Mutating an antibody Fv against a peptidyl-prolyl cis-trans isomerase

The target was a peptidyl-prolyl cis-trans isomerase from Alteromonadaceae.

Target sequence (residues unprefixed): MNKIFARPLIASLTMVILTSCSSTSEVCTKPGAALNQVNAQMFFIKNAKQQGVQKSPLGYQYKIVQQGKGTQHPKSGDTVLVNYITRRLDGTVIDSGIRAALPVSKVIEGWKLALSEMVVGDSWLVYVPAKLAYGCKSQPSNAGYDEALMFDMELLKIQ

Starting Fv (heavy chain H: and light chain L:, each numbered sequentially): VH: QVQLQQSGPEDVKPGASVKISCKASGYTDDYYIFNLNWVKQSPGKGLEWLAHILGESDPLYNPSLKSRATLTVDKSSSTVYLELRSLTSEDSSVYYCAREDDFMGGAVKFYWGQGTTVTVSS VL: DIVMTQTPSSLPVSLGDQASISCRSSQSVNYGGPKGINEWYLQKPGQSPKLLIYKLSNRYSGVPDRFSGSGSGTDFTLKISRVEAEDLGIYYCFQISQDYTTFGAGTKLELK

Predicted complex (target, then binder):
């Protein structure tokens, strides 16, 4: 007569607690990202206290340098003519354009949001978290992984 | 890939007008604009910027043209025209159309037409 | 008006030499930053100009790393670390501003 022993299921209970702490990486782990994340956190806390700096409910900050006289805002189907400078948070210039023709549908999210509130003749400083810029993705620019960026933006024309 | 094709050579007399063209083709995405510059090159001289047009907005002209130039756009053929009036021997040159697309934080895309030779001779 | 002064007008070289071409603007063309907008072109006989350097120091696609651009304020330089036969031709600097655009007069890179 053969006796059958049931196997205990104790291992399944212990694994539930430990596996619930395992997550997909929401944090960029690529080279330099951790430093960029810390620098951005410190920067946005301090920058929000600067005179003239406003916080968008969508997570970027901005300062109006010059108010334009236009009455129309760029829309997603438009092309804008702009002057711009892209800076690291330490002020280092990494990109610029003069009379650059940029399709709104192809710019970074922070720009889409800012442009939707701008008019021709506006000059803004725009402070963009990495999530609204290039994030953790492979980048064609000189921006680092998870790097927040600053932009000088002047809206010249909407087409 | 985007290409700029210009009209053929022009032989004209002093005081005449010419109208030269630049046709853009090869767009792959939904962003499409007439963002063109015209550049002149005289024999034995360097490059001289002449004009810039963005879409159907007013062109920006080099004052050296003395109001003798007009840029126009034909959207249906994707063609920009440069008309030059009251031609002199000083206008005998190669005329180029050029386009520079800037992609924020990315590489610039650059396109230059093959040139149109205008010869003004009596 | 912005005047671009490009020097030298002619630069005789031997293959393998280092070459340096200078461009100076009469006013700072620096839109909002220290690096300004500057482009360099090479034109060979019977060809359209070809972009080498854009936005001061960025090499265009396919341009060899022996080409480098630098400068600030009003002074801009193109360097070729080791001149090859395919590098011969006329080099132009190019400046962009809000109101107009200006080329230098050109530099002919030629064999001694």
């Amino acid at each position: 007569m053969n006796k059958i022993f049931a196997r205990p299921l104790i291992a399944s209970l212990t694994m539930v607690i430990l596996t619930s702490c395992s997550s997909t990486s929401e944090v960029c782990t690529k080279p330099g990202a951790a430093l960029n994340q810390v620098n951005a956190q410190m920067f946005f806390i301090k920058n929000a206290k600067q005179q003239g700096v406003q916080k968008s409910p969508l997570g970027y900050q901005y300062k109006i340098v010059q108010q334009g006289k236009g009455t129309q805002h760029p829309k997603s189907g438009d092309t804008v003519l702009v002057n711009y400078i892209t800076r690291r948070l330490d002020g280092t210039v990494i990109d610029s354009g003069i009379r650059a023709a940029l399709p709104v549908s192809k710019v970074i999210e922070g720009w889409k949001l800012a442009l939707s509130e701008m008019v021709v003749g506006d000059s803004w400083l725009v402070y963009v978290p990495a999530k609204l810029a290039y994030g953790c993705k492979s980048q064609p620019s000189n921006a680092g992984y998870d790097e927040a960026l600053m932009f000088d933006m002047e809206l010249l024309k909407i087409q | 890939q985007v290409q700029l094709q210009q009209s053929g050579p022009e032989d004209v007399k002093p005081g005449a007008s010419v109208k030269i063209s630049c046709k853009a083709s090869g767009y792959t995405d939904d962003y499409y604009i007439f963002n063109l510059n015209w550049v002149k090159q005289s024999p034995g001289k360097g490059l001289e910027w002449l004009a810039h047009i963005l879409g159907e907005s007013d062109p920006l002209y080099n004052p050296s043209l003395k109001s003798r130039a007009t840029l126009t756009v034909d959207k249906s053929s994707s063609t920009v025209y440069l008309e030059l009036r009251s031609l002199t021997s000083e206008d005998s040159s190669v005329y180029y159309c050029a386009r520079e697309d800037d992609f924020m934080g990315g590489a610039v895309k650059f396109y230059w037409g093959q040139g149109t030779t205008v010869t003004v001779s009596s | 008006d912005i005047v671009m002064t490009q020097t030298p007008s002619s630069l005789p070289v031997s293959l393998g030499d280092q070459a340096s071409i200078s461009c100076r603007s009469s006013q700072s063309v620096n839109y909002g930053g220290p690096k300004g907008i500057n482009e360099w072109y090479l034109q060979k006989p019977g060809q359209s100009p070809k972009l080498l350097i854009y936005k001061l120091s960025n090499r265009y696609s396919g341009v060899p790393d022996r080409f480098s651009g630098s400068g600030s304020g009003t002074d801009f330089t193109l360097k070729i670390s080791r001149v090859e036969a395919e590098d011969l031709g006329i080099y132009y600097c190019f400046q962009i501003s809000q109101d107009y655009t200006t080329f230098g007069a050109g530099t002919k890179l030629e064999l001694k």

All structures and binding outcomes here were computed, and none was checked by experiment.

The first mutant was L:G32S+L:I37L, both in CDR-L1. The backbone of L:G32 had hydrogen-bonded to target R87, and L:I37 had packed against S96 and I98. With these changes in the sequence, predicted affinity was higher, and the mutant became the current lead. The leucine kept only I98, and the serine made no lasting contact, so the contacts do not explain the gain.

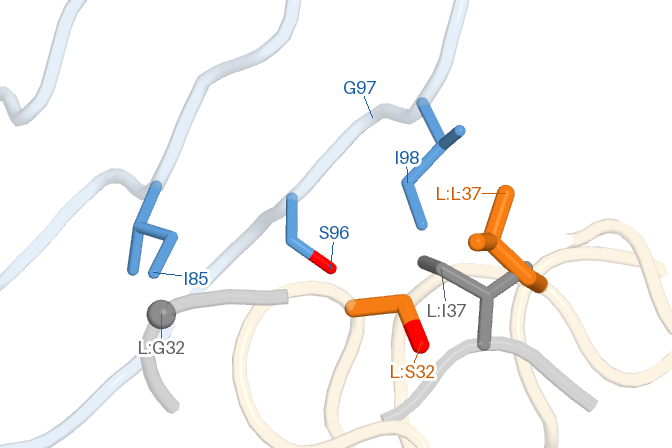
L:G32S+L:I37L near target I85, S96 and I98, with old side chains gray, new ones orange and target residues blue. Each close-up shows one of several predicted models, with close polar atoms joined by dashes; the description keeps to bonds found in a majority of the models.

In H:M104I+L:S97T, the CDR-H3 methionine had nestled among Y84, L102, V107, W111 and F151, while the CDR-L3 serine had grazed I98 and R99. Modelled affinity stood far below that of the current lead, and no reliable complex emerged. A shorter, branched isoleucine may be unable to follow methionine into that hydrophobic pocket, though the change was not tested alone.

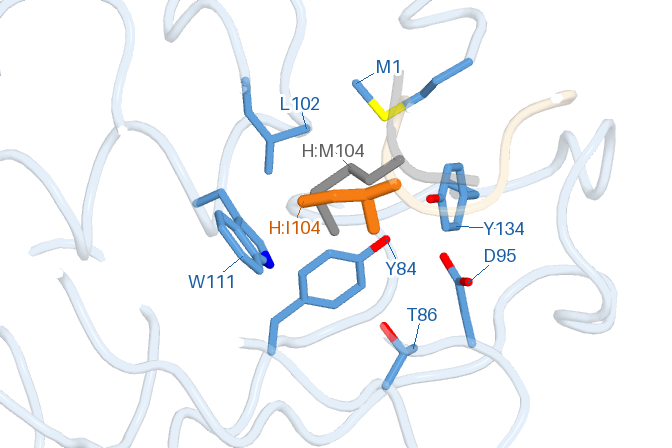
H:M104I with target Y84, L102, W111 and Y134.

H:I33N+L:S32Y replaced a CDR-H1 isoleucine resting on Q159 and a serine with no regular partner. The binding prediction was a large loss, with the Fv's placement left uncertain. Tyrosine may have been too bulky for a position that had held only small residues, but the asparagine could also have contributed.

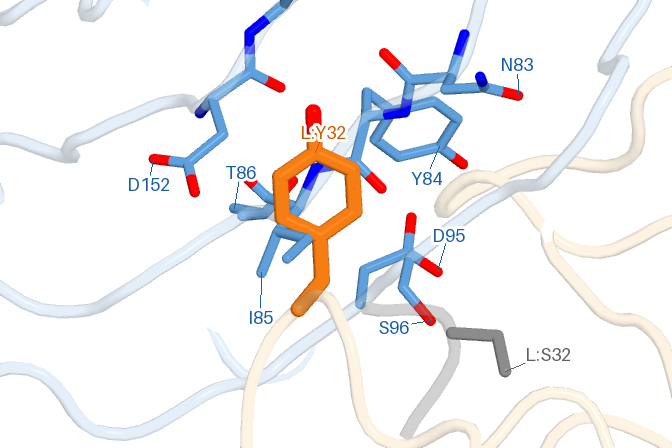
L:S32Y superposed on the earlier pose, near target N83, I85 and D152.

Next came H:H52K+L:K55W. H:H52 in CDR-H2 had brushed L81, whereas L:K55 in CDR-L2 had formed a salt bridge with D95 and a hydrogen bond to Y84. For this pair, predicted binding weakened sharply, and no dependable pose was found. Tryptophan cannot balance the charge on D95, which makes it the likelier cause.

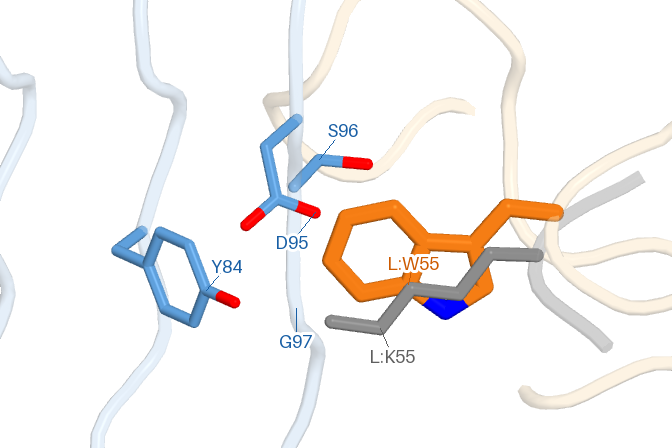
L:K55W overlaid on the earlier pose, with target Y84, D95 and S96.

H:N35L+L:Y31V+L:S32N altered residues at the fringe: H:N35 had lightly touched A101, L:Y31 had skimmed I98, and L:S32 had no steady contact. Once these changes were in, expected affinity was much lower, and the complex could not be modelled with confidence. Such faint contacts do not account for that, so the shapes of the CDR loops may have suffered.

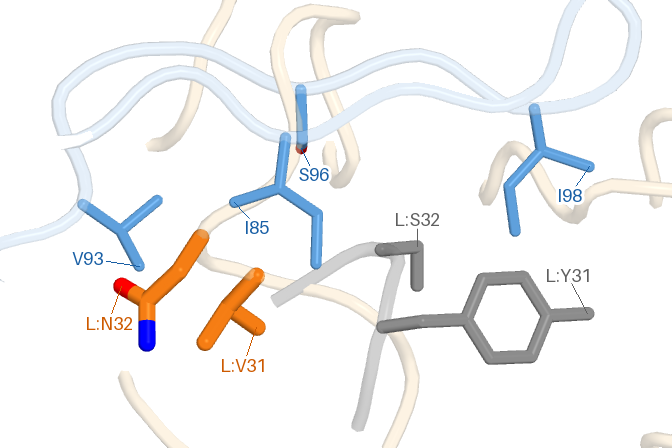
L:Y31V+L:S32N placed on the earlier pose, near target I85, V93 and I98.

H:L54V+H:E56D shortened two CDR-H2 side chains. The leucine had packed on L81, A101 and Q159, and the glutamate had just reached Q159. Computed affinity stood above that of the current lead, and both changes were kept. Valine retained L81, both new residues hydrogen-bonded to Q159 through their backbones, and L:Q98 gained a bond to N83, although H:D102 left L102. The shorter side chains probably let the loop settle against the target's terminal strand.

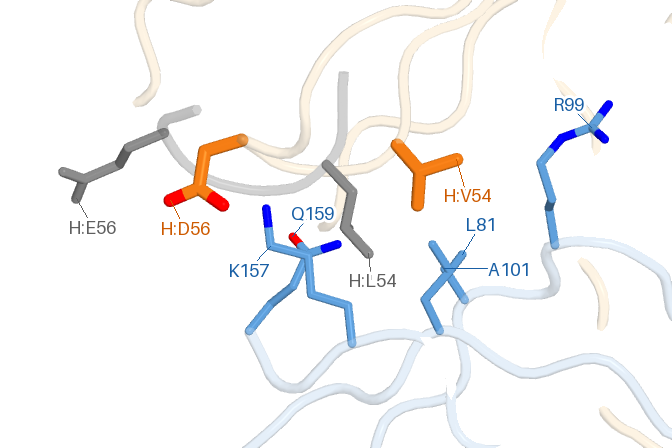
H:L54V+H:E56D with target L81, A101, K157 and Q159.

In H:S57D+H:G106Q+L:G33I, the serine had leaned on K157, H:G106 had grazed P140, and L:G33 had grazed I85 and D152. The predicted result was a loss, even though the new aspartate formed a salt bridge with K157 and the isoleucine packed on N83, I85, D152 and M153. The glutamine only brushed K106 and P140, and L:P34 lost N83. Replacing the glycines may have cost more in loop strain than the added contacts repaid.

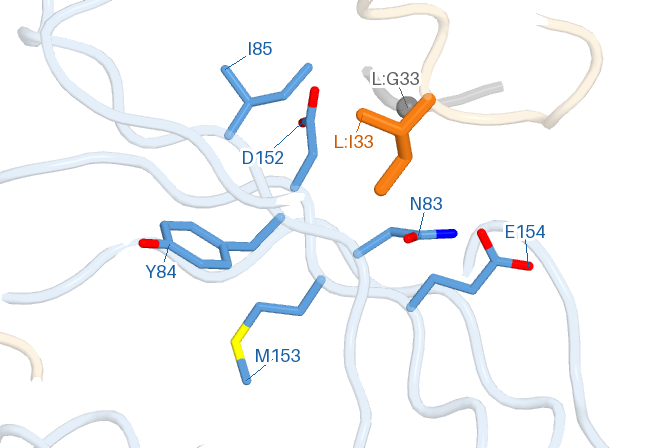
L:G33I beside target N83, I85, D152 and M153.

H:G55T+L:P34D changed a CDR-H2 glycine at the edge of Q159 and a CDR-L1 proline lying across N83, Y84, I85 and I98. Modelled binding weakened greatly, leaving no trustworthy pose. A carboxylate would be poorly solvated on that largely hydrophobic patch, and threonine may not suit the glycine's backbone conformation.

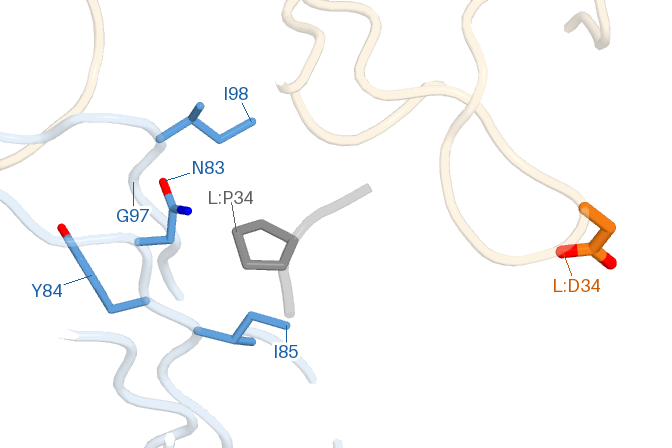
L:P34D superposed on the earlier pose, with target N83, Y84, I85 and I98.

H:Y31R+H:D102P replaced a CDR-H1 tyrosine packed on T79 and a CDR-H3 aspartate hydrogen-bonded to Y84. With both in place, predicted affinity was far lower, and the binding mode was unresolved. Proline removes the carboxylate and constrains the backbone close to H:M104, which could explain the drop, as could losing the tyrosine's packing.

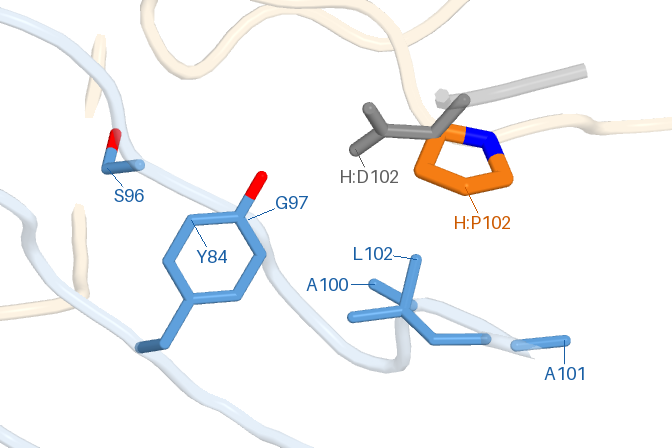
H:D102P overlaid on the earlier pose, among target Y84, A100, A101 and L102.

In H:I33P+L:P34V, the isoleucine had by now been resting on T79, and the proline still covered N83, Y84, I85 and I98. Expected affinity rose above that of the current lead, and this mutant replaced it. H:P33 had no steady contact and L:V34 packed on I85 alone. Elsewhere H:N35 settled on A101 and the backbones of H:V54 and H:S57 bonded to K157, while CDR-L3 lost its hold on R99 and N83. The benefit may have come from reseating the Fv, with valine keeping a nonpolar group on I85 where aspartate could not.

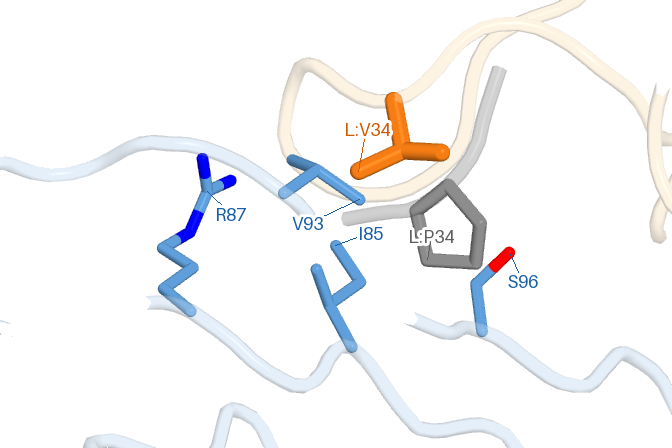
L:P34V near target I85, R87 and V93, with the old binder laid onto the new pose.

H:G106S+L:G36E gave side chains to glycines that had barely reached P140 and I98, respectively. The prediction was a large loss of binding. Serine still grazed P140, and glutamate found no partner. H:F103 picked up P103 and K106, but the backbone bonds to K157 disappeared, as did the bond from H:D102 to Y84. These distant effects suggest that one or both glycines helped set the loop geometry.

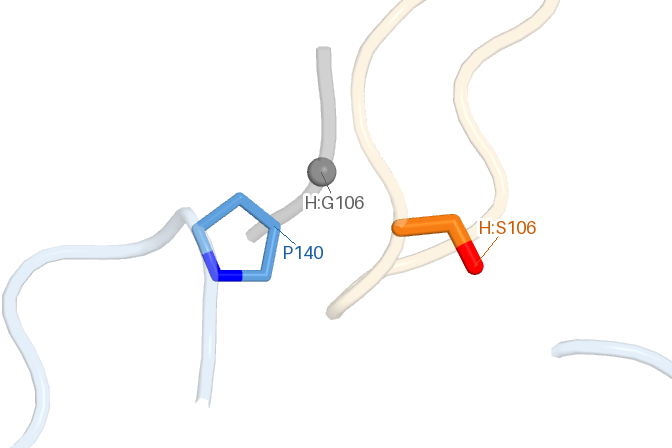
H:G106S next to target P140.

H:N35D+H:G105L changed the asparagine packed on A101 and a CDR-H3 glycine whose backbone had hydrogen-bonded to D95 and to the backbone of S141. Computed binding was much weaker, with no credible pose. A main chain held so close to the target probably leaves no room for leucine, although the charge added at H:35 may also have mattered.

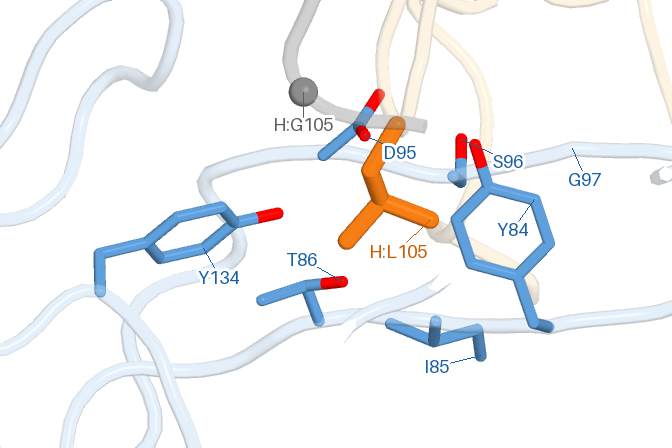
H:G105L placed on the earlier pose, near target Y84, D95 and Y134.

H:D30L+H:D102W exchanged two aspartates for hydrophobic residues. H:D30 had formed a salt bridge with K106, and H:D102 had bonded to Y84 and packed on L102. With these changes, predicted affinity was far lower. Leucine lost contact, while tryptophan lay on G97, I98 and A100. H:M104 and H:G105 lost their backbone bonds to Y134 and S141, and H:N35 left A101. The large ring probably displaced CDR-H3, compounding the loss of the salt bridge.

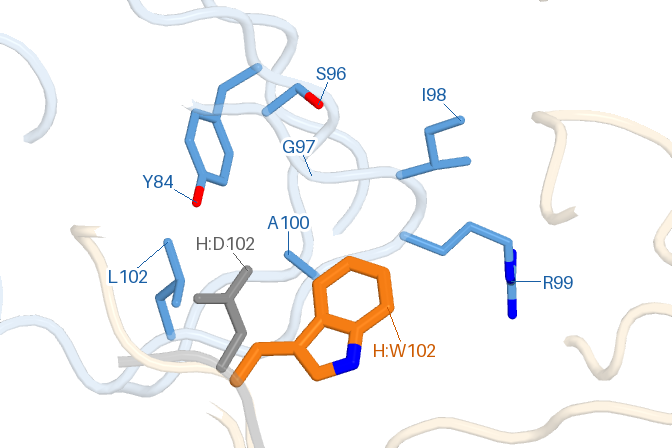
H:D102W with target Y84, G97, I98 and A100.

In H:Y32L+H:G105K+L:S97N, the CDR-H1 tyrosine had packed on T79 and Q159 and hydrogen-bonded to the latter. The glycine had held D95 and S141 through its backbone, and the serine had skimmed I98. Modelled affinity fell well below that of the current lead, and the pose was indeterminate. Lysine might have paired with D95, but like leucine it probably did not fit at H:105, though neither was tested alone.

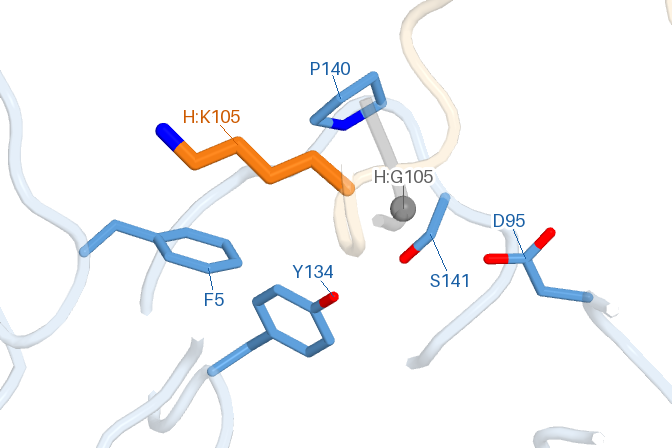
H:G105K near target D95, Y134, P140 and S141.

H:F34L+H:F103E+L:S97T replaced two phenylalanines, in CDR-H1 and CDR-H3, that had no steady target contact, along with the serine beside I98. The binding prediction was a gain, and all three changes were carried forward. Leucine stayed clear of the target, glutamate brushed Y84, L102 and P140, and the threonine backbone bonded to R99. CDR-H2 gave up A101 and its backbone bonds to K157, but H:D56 gained a salt bridge with K157, and both it and H:V54 bonded to Q159. Those polar pairings may explain the gain. L:S97T was tolerated here, which strengthens the suspicion against H:M104I in the earlier pair.

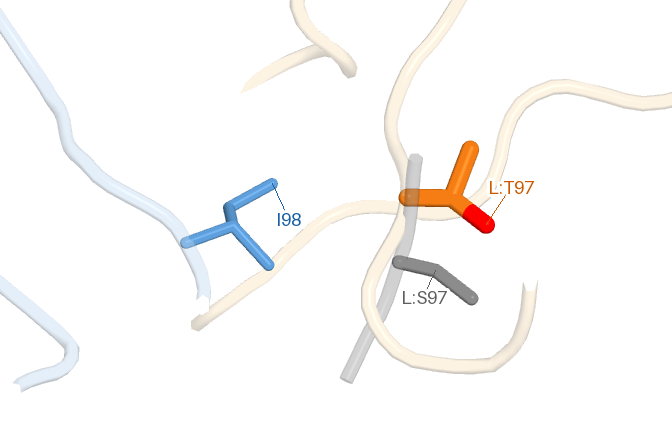
L:S97T beside target I98.

H:Y32L+H:L60Y changed the tyrosine engaging T79 and Q159 and a CDR-H2 leucine packed on R99. Predicted binding weakened relative to the current lead. H:Y60 kept R99, but H:L32 moved to P103, leaving T79 and Q159 to H:P33. The H:D30 salt bridge, the H:N35 packing and the bond from H:D56 to Q159 were lost. The original tyrosine had probably steadied this edge, using a ring and hydroxyl that leucine lacks.

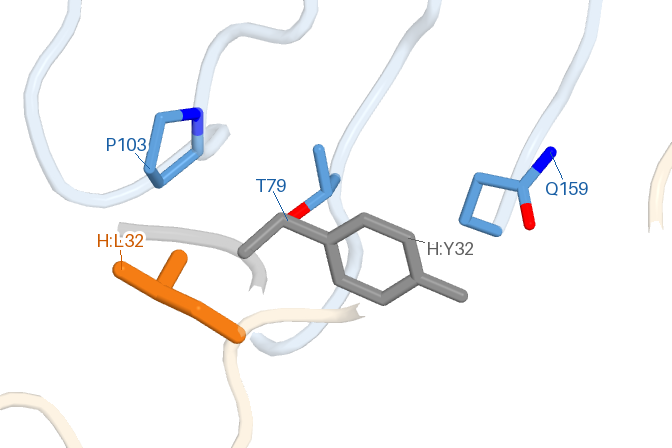
H:Y32L with target T79, P103 and Q159.

The best design overall combined H:I33P+H:F34L+H:L54V+H:E56D+H:F103E with L:G32S+L:P34V+L:I37L+L:S97T. It was predicted to bind far better than the starting Fv, through a confidently modelled interface.

Final Fv: VH: QVQLQQSGPEDVKPGASVKISCKASGYTDDYYPLNLNWVKQSPGKGLEWLAHIVGDSDPLYNPSLKSRATLTVDKSSSTVYLELRSLTSEDSSVYYCAREDDEMGGAVKFYWGQGTTVTVSS VL: DIVMTQTPSSLPVSLGDQASISCRSSQSVNYSGVKGLNEWYLQKPGQSPKLLIYKLSNRYSGVPDRFSGSGSGTDFTLKISRVEAEDLGIYYCFQITQDYTTFGAGTKLELK

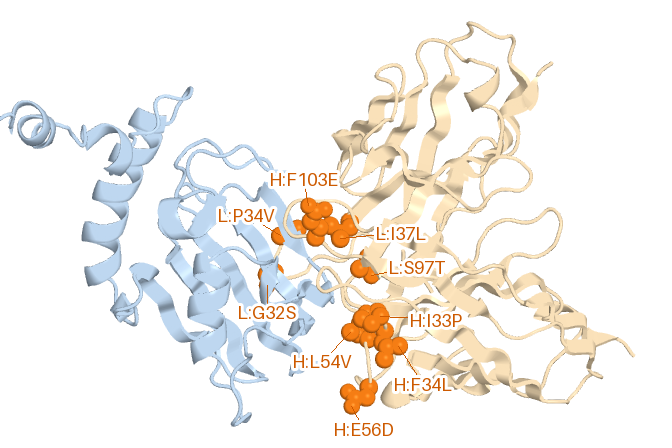
The whole final complex, with the target pale blue, the binder pale orange and side chains that differ from the start as orange spheres.

For this target, the predictions favor a flexible hydrophobic side chain, methionine at H:104, reaching L102, V107, I108 and W111. Next to it, glycine at H:105 brings the backbone up to D95 and S141, and a compact aspartate at H:102 sits against A100 and A101. Around this core they favor complementary charges: L:K55 for D95, H:D30 for K106 and H:D56 for K157. The T79, L81 and Q159 edge suits tyrosine at H:32 and valine at H:54, while I85, V93 and I98 suit the aliphatic L:V34 and L:I96. R99 takes hydrogen bonds from H:H52 and CDR-L3, and L:Y31 packs on N83 and bonds to E154.

The predictions disfavor replacing the CDR glycines at H:105 and H:106, adding bulk at L:32 or H:102, putting a charge at L:34, and trading salt bridges for hydrophobic residues. Because the changes always came in groups, each of these assignments is an inference, and added contacts alone did not guarantee better predicted binding.